# Fitting a Nanobody to a Helix-Turn-Helix Protein

How do we cover an exposed hydrophobic patch when polar and charged groups lie right beside it? Burying the patch is favorable, but polar groups that lose their water need new partners. That is the problem posed by this mostly helical site on a helix-turn-helix domain-containing protein from an unclassified Microbacterium.

Here is the target: MPSRVLALVAEQLRAFRNAGGFSQEEMAEKIDCSIPTYRCLEQATPDPTHIPDPKLSTLMRVLHTLDLDEALLDALKGIDSTERPLDGEAG

And here is the starting nanobody: QVQLVESGGGLVQAGGSLRLSCAASGFTFSILRMYWYRQAPGKEREWVAAIIVVTGITRYADSVKGRFTISRDNAKNTVYLQMNSLKPEDTAVYYCNVEDFIGRGGTENYWGQGTQVTVSA

Here is the predicted structure of the unmutated complex.
């Protein structure tokens, strides 16, 4: 699971960088990490034996840059709604 | 430094259309996102639409989906909001907002002065 998530993030990072014409160095500056850390994030695969381990803050900046943080927030709100129906079950 | 100039507001009858423009200048870094927000009298400012400049991906508030379209012209560094099928509840001051990379993982948001849109019944 974590390797599959980070592999999908890596795909989005590559697409973003290619669309913007940025170097890996420029991307590392945008998300405030080392160039080796950026490369690790961009090259992540679904292989569960090789999972990148960035700082949480780095990952959050990646998600914000890729516009994925709103989707994450919406998903977290949905878990609460679907797992514990409140009064007025209809909603 | 960073300057945002909105235009295109005005008075229009319900069912009508307007196109808002926001021209952005003075940036020294890549722009990440451009947004439209609006604020009706007595209400909090609310998000309307966003465009991810690098990818062209757009997002809309539910209240405007299917009626409003955000777009951009990279050559002029300009974002547009095409507003169709306008309703009186769309009456508000519309603000352009630009999220700019400022280096070292940071971004900063800049606001325009706003343009008034009034939709009469």
């Amino acid at each position: 699971m974590p390797s599959r998530v980070l592999a999908l993030v890596a795909e989005q990072l590559r697409a973003f960088r290619n669309a913007g014409g940025f170097s890996q160095e420029e991307m590392a500056e945008k998300i405030d990490c080392s160039i080796p850390t950026y490369r690790c994030l961009e090259q992540a695969t679904p292989d569960p034996t090789h999972i990148p381990d960035p700082k949480l803050s780095t990952l959050m900046r990646v998600l914000h840059t890729l516009d994925l943080d709103e989707a994450l927030l919406d998903a977290l709100k949905g878990i609460d709604s679907t797992e514990r129906p409140l009064d007025g079950e209809a909603g | 430094q960073v300057q945002l100039v909105e235009s295109g507001g005005g008075l229009v009858q319900a069912g009508g259309s307007l196109r808002l423009s926001c021209a952005a200048s003075g940036f020294t870094f890549s722009i990440l996102r451009m947004y439209w927000y609006r604020q009706a009298p007595g209400k909090e400012r609310e998000w309307v639409a966003a465009i991810i400049v690098v990818t062209g991906i757009t997002r809309y508030a539910d209240s405007v989906k299917g009626r409003f379209t955000i777009s951009r012209d990279n050559a002029k560094n300009t974002v547009y909001l095409q507003m169709n099928s306008l309703k009186p509840e769309d009456t508000a001051v519309y603000y352009c907002n630009v999220e700019d990379f400022i280096g070292r993982g940071g971004t900063e948001n800049y606001w325009g002065q706003g343009t008034q849109v009034t939709v009469s019944a």

Numbering runs sequentially along each chain, without an antibody scheme. Every structure and binding outcome here is predicted, and none is measured. Each trial makes a mutation in the best design so far, which we call the template.

## 1. I102→A

We begin with I102→A in the binder's CDR3, where the isoleucine has no steady contact with the target. The prediction is about level, so the template stays. Alanine finds no partner either. Elsewhere, binder F101 gains contact with target T65, while binder G105 loses its backbone hydrogen bond to target E29.

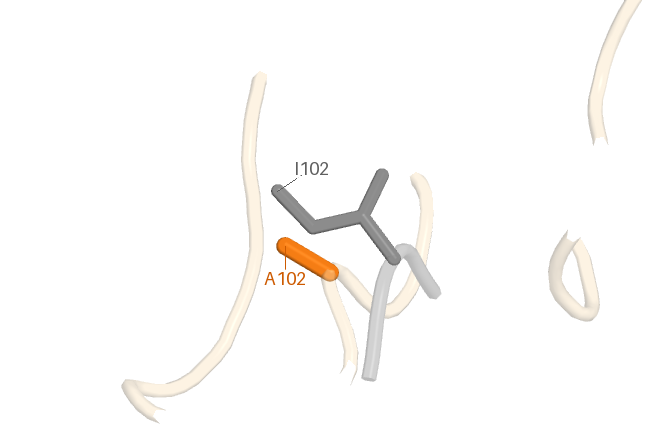
I102→A, with the old side chain gray and the new one orange; target residues, blue in these close-ups, are too distant to appear. In every panel, a dashed line is a polar contact in that particular model; the description keeps to bonds found in a majority of the models.

## 2. D100→V

D100→V replaces a CDR3 aspartate that also lacks a steady target contact. The variant comes out ahead in the prediction and becomes the template. Valine makes no lasting contact itself. Binder F101 gains packing on target T65, while binder R33 and E99 lose packing on target D67 and H64, respectively. These shifts do not clearly explain the gain, which may come from a change in the loop's shape.

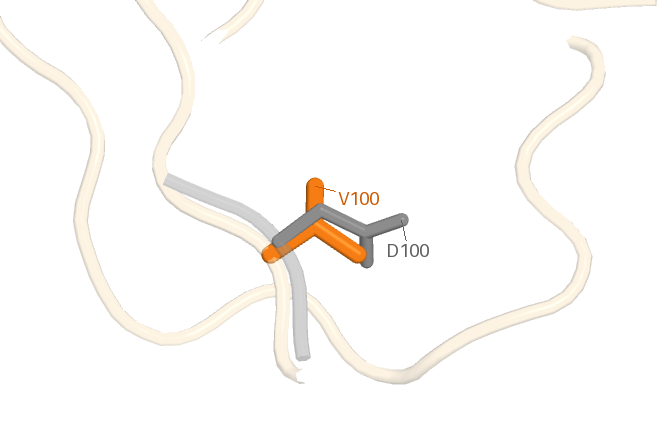
D100→V, with no target residue near enough to draw.

## 3. G105→Q

Now consider G105→Q, at the CDR3 glycine whose backbone hydrogen-bonds to that of target E29. Predicted binding is much weaker, and we keep glycine. The variant cannot be placed reliably on the target. Perhaps this close approach of backbones needs glycine's small size or flexibility.

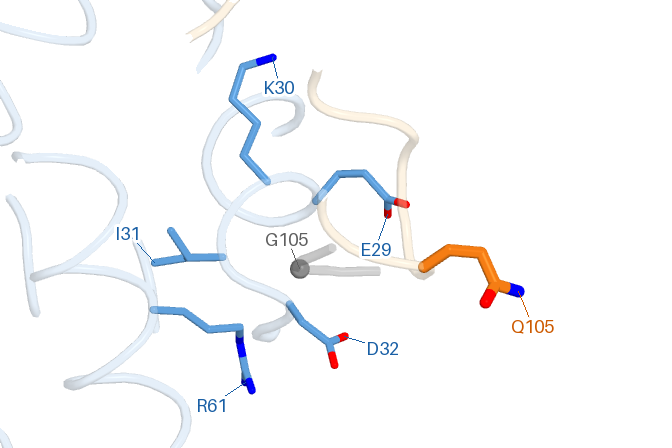
G105→Q laid onto the template's pose, with target E29, K30, I31, D32 and R61.

## 4. I52→L

In CDR2, I52→L changes an isoleucine resting against target D67. Leucine is superior by the score, and we carry it forward. It lies against target F16 and L66 instead. Moving the branch point outward probably lets this nonpolar side chain exchange a charged neighbor for hydrophobic ones.

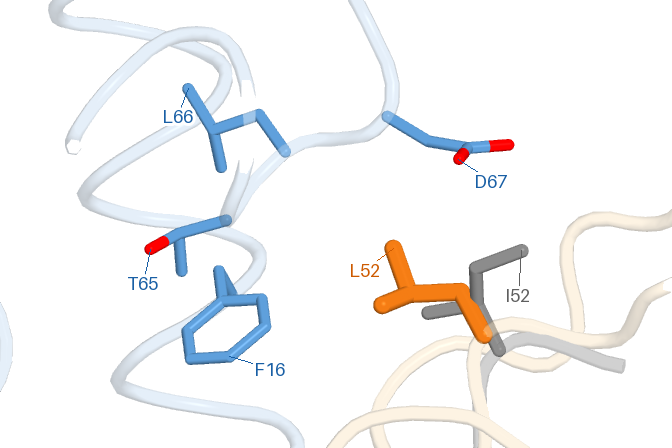
I52→L among target F16, T65, L66 and D67.

## 5. E99→T

E99→T alters the CDR3 glutamate that hydrogen-bonds to target H64. This one comes out far behind in the prediction and is set aside. No dependable binding arrangement emerges. Threonine can form hydrogen bonds, but it is neutral and likely too short to reach the histidine.

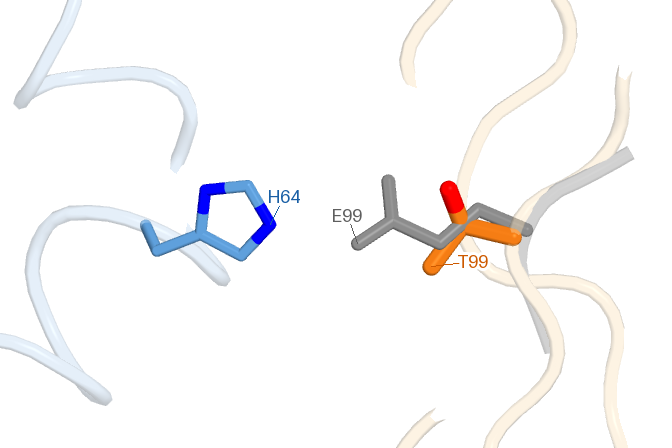
E99→T laid onto the template's pose, beside target H64.

## 6. R33→E

R33→E reverses a charge in CDR1. The arginine hydrogen-bonds to the side chain and backbone of target H64 and forms a salt bridge with target D67. The variant is far inferior by the score, so arginine stays. Its placement is uncertain, but glutamate would presumably remove the hydrogen-bond donors and set a negative charge against D67.

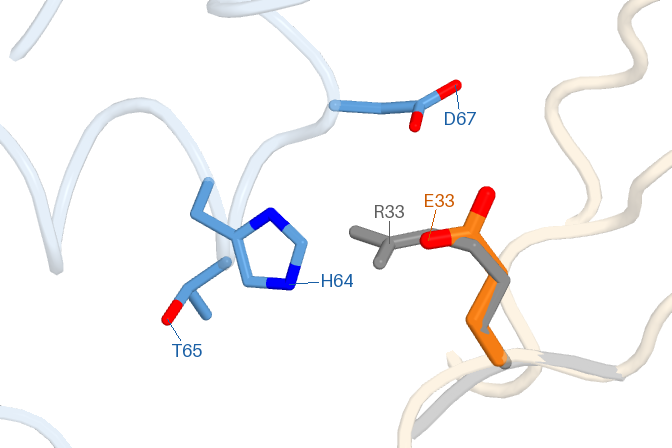
R33→E laid onto the template's pose, with target H64, T65 and D67.

## 7. R59→H

R59→H concerns a CDR2 arginine that lies against target D67 and E70, forming a salt bridge with D67. Predicted binding is weaker, and the template stands. Histidine hydrogen-bonds to D67, binder L52 also touches D67, and binder F101 leaves target T65. A shorter, mostly neutral side chain probably serves this acidic patch less well.

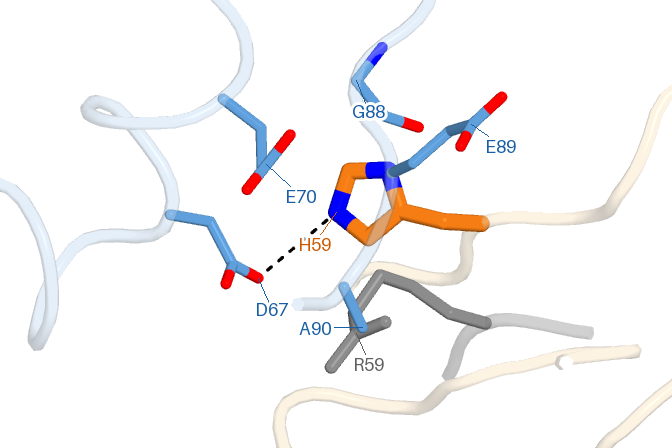
R59→H with target D67, E70, G88, E89 and A90.

## 8. R59→F

With R59→F, the same arginine beside target D67 and E70 gives way to an aromatic ring. The prediction puts it far behind, and we discard it. There is no trustworthy model of the contacts. Phenylalanine offers the acids neither charge nor a hydrogen bond, which may be why it fares worse than histidine.

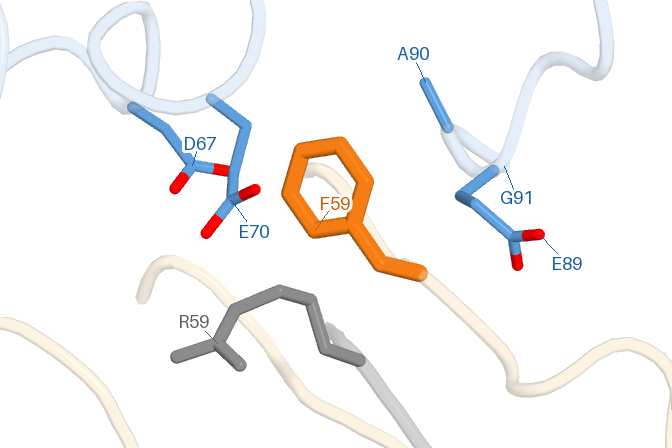
R59→F with target D67, E70, E89, A90 and G91.

## 9. R33→V

R33→V puts a small hydrophobic residue in place of the binder arginine that engages target H64 and D67. Predicted binding is far weaker, so the template is retained. The nanobody docks differently, with valine against target L73. Since both valine and glutamate do poorly, arginine's polar contacts likely help hold the original orientation.

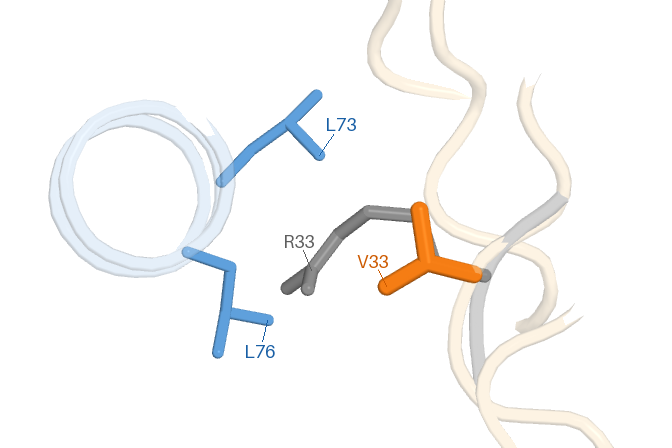
R33→V, with the template laid onto the new pose near target L73 and L76.

## 10. L32→Y

Next door in CDR1, L32→Y enlarges a leucine nestled against target F16 and T65. By the score, tyrosine is greatly inferior, and leucine remains. The complex is too uncertain to read contacts from. A plausible explanation is that the space fits leucine but cannot take a rigid, hydroxyl-tipped ring.

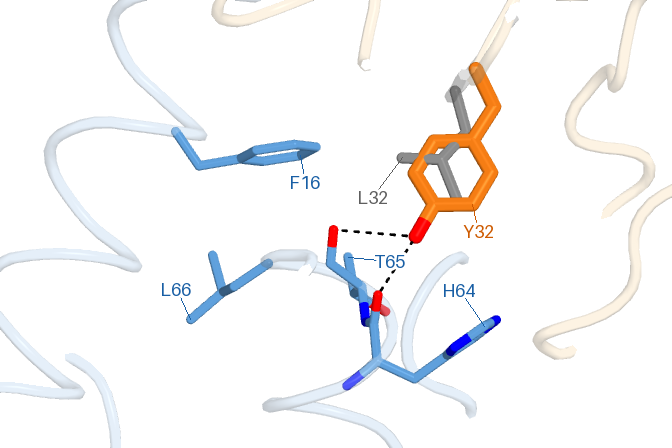
L32→Y with target F16, H64, T65 and L66.

## 11. E99→D

E99→D keeps the charge of the binder glutamate bonded to target H64 but shortens it by a methylene. Aspartate comes out far behind in the prediction and is dropped. As with threonine, no convincing complex forms. Charge alone appears insufficient, and the shared difficulty is probably reach.

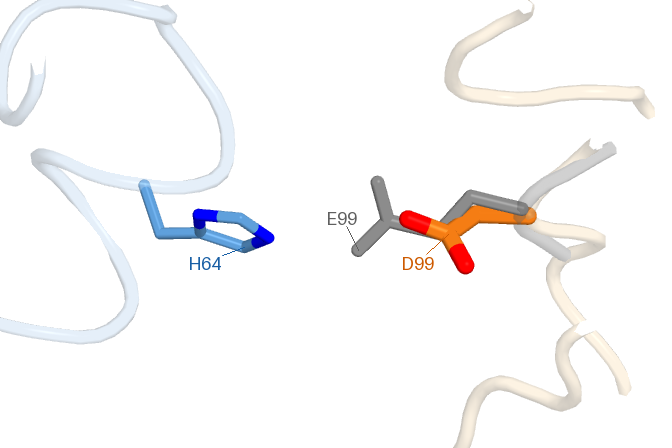
E99→D laid onto the template's pose, beside target H64.

## 12. V54→E

V54→E changes the CDR2 valine that sits on target F16, A19 and F22. We see much weaker predicted binding and keep valine. The model settles on no clear placement. These neighbors are all nonpolar, so a carboxylate would likely shed water without gaining a partner.

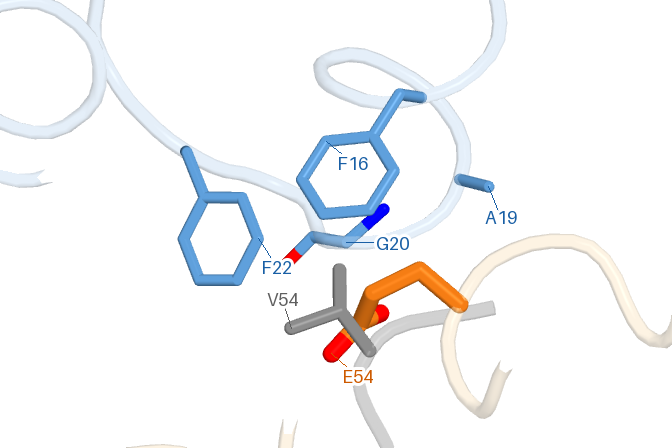
V54→E with target F16, A19, G20 and F22.

## 13. F101→N

Back in CDR3, F101→N replaces a ring that contacts target F16, K30 and T65. The result is far inferior by the score, leaving the template unchanged. Where this variant would sit is unclear. A small amide probably cannot replace the ring's broad contact with F16 and the hydrocarbon stretch of K30.

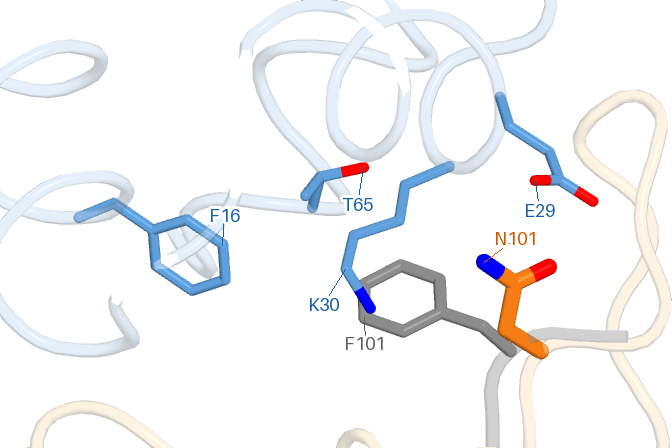
F101→N with target F16, E29, K30 and T65.

## 14. G105→H

G105→H adds a ring at the binder glycine whose backbone pairs with target E29. It comes out behind in the prediction and is not kept. Histidine only grazes target D32, and the E29 bonds from this position and binder R104 disappear. Binder L52 also leaves target L66, though binder S30 gains a hydrogen bond to target K30. As with glutamine, a side chain here seems to disturb the backbone pairing.

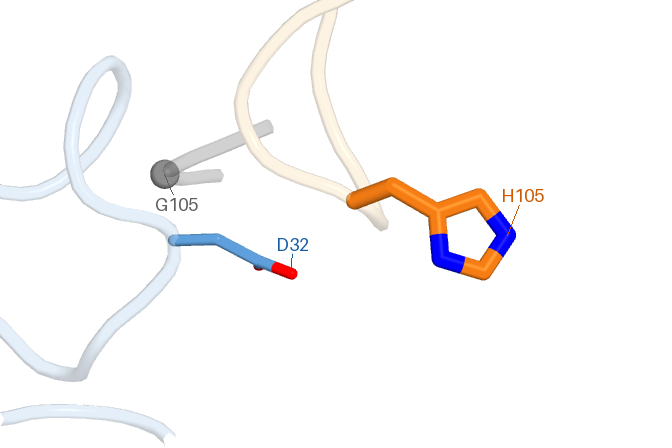
G105→H near target D32, with the template laid onto the new pose.

## 15. L52→N

L52→N puts a polar amide where the binder's leucine touches target F16 and L66. Predicted binding is stronger, and this becomes the template. Asparagine hydrogen-bonds to the backbone of target T65 and to target D67. Meanwhile, binder R59 loses its packing and salt bridge with D67, and binder F101 loses contact with T65. The new bonds apparently outweigh those losses. This position borders both nonpolar and polar surface, which may explain why leucine and asparagine each bring a gain.

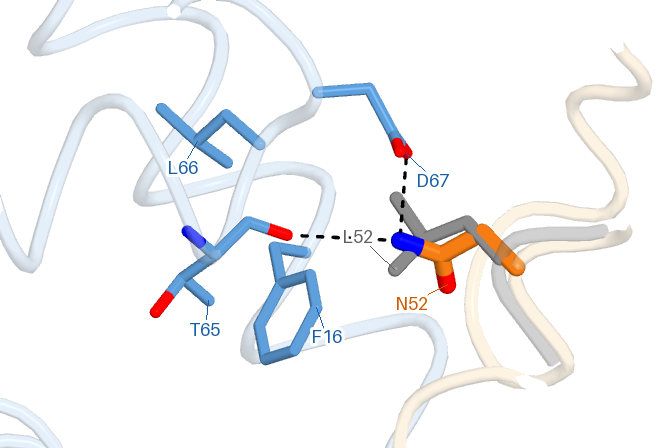
L52→N among target F16, T65, L66 and D67.

## 16. F101→S

F101→S removes the binder ring that now rests on target F16 and K30. Serine is inferior by the score, so phenylalanine stays. The serine just brushes K30, and binder L32 loses contact with target T65. Binder S30 gains a hydrogen bond to K30, and binder R33 gains packing on target H64. As with asparagine at this position, lost hydrophobic contact is the likely cost.

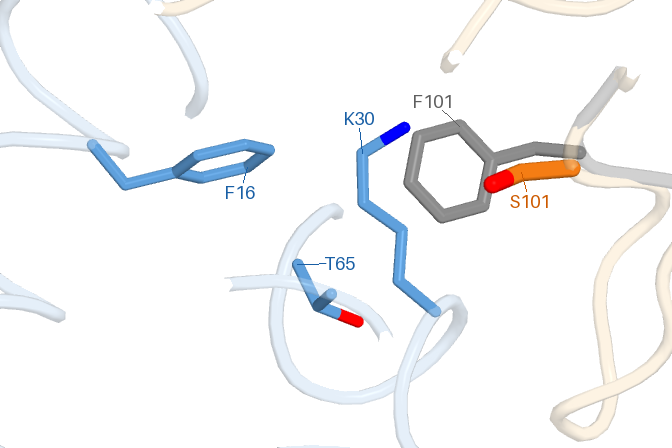
F101→S with target F16, K30 and T65.

## 17. I102→A

We meet I102→A again on the current template, where the binder's isoleucine still has no steady partner. Predicted binding is essentially unchanged, and the mutation is not adopted. Alanine likewise stays clear of the target. Binder F101 regains target T65, while binder R104 loses its backbone bond to target E29. The side chain at 102 seems to contribute little.

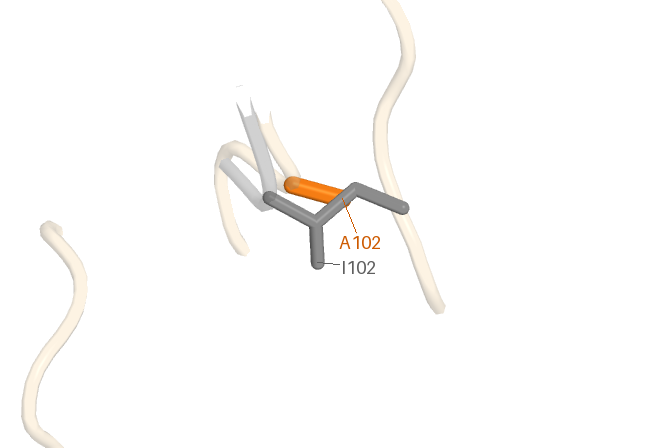
I102→A, with no target residue near enough to draw.

## 18. S30→N

In CDR1, S30→N lengthens a serine that lightly touches target F22 and K30. The two designs are about even by the score, and we keep the template. Asparagine makes no steady contact, suggesting that this position lies at the edge of the interface.

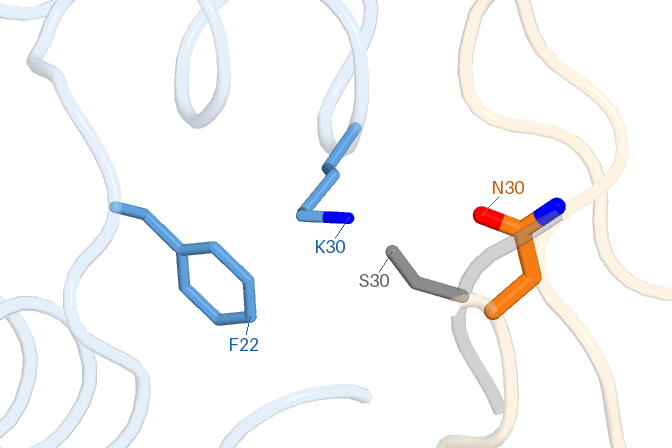
S30→N with target F22 and K30.

## What this target wants from a binder

The best design overall carries I52→N/D100→V, with position 52 reached by way of leucine. It comes out far ahead of the start in the prediction, although confidence in its modelled interface is only moderate.

Here is its sequence: QVQLVESGGGLVQAGGSLRLSCAASGFTFSILRMYWYRQAPGKEREWVAAINVVTGITRYADSVKGRFTISRDNAKNTVYLQMNSLKPEDTAVYYCNVEVFIGRGGTENYWGQGTQVTVSA

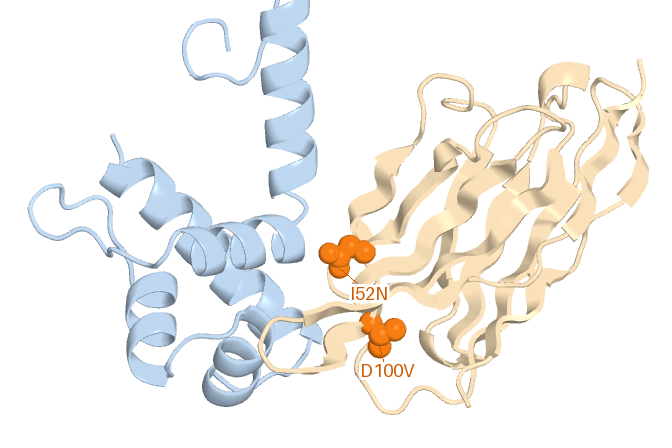
The whole final complex, with the target pale blue, the binder pale orange and the I52→N/D100→V side chains as orange spheres.

The predictions favor a hydrophobic cover over target F16, supplied by binder L32, V54 and F101, with T55 alongside. They argue against tyrosine's bulk at 32, an acid at 54 and small polar residues at 101.

Beside that patch, they favor polar groups of suitable length. Binder R33 engages target H64 and D67, binder E99 reaches H64, and binder N52 bonds to D67 and the backbone of target T65. Replacing the arginine at 33 or shortening the glutamate at 99 carries a large predicted cost. Near target E70, arginine is preferred at binder position 59, though its alternatives are tested only before N52 arrives.

In CDR3, the backbones of binder R104 and G105 meet target E29, and the predictions favor keeping glycine at 105 over adding bulk. Valine is preferred to aspartate at binder position 100 without steadily touching the target, while the mutations tried at 30 and 102 make little difference.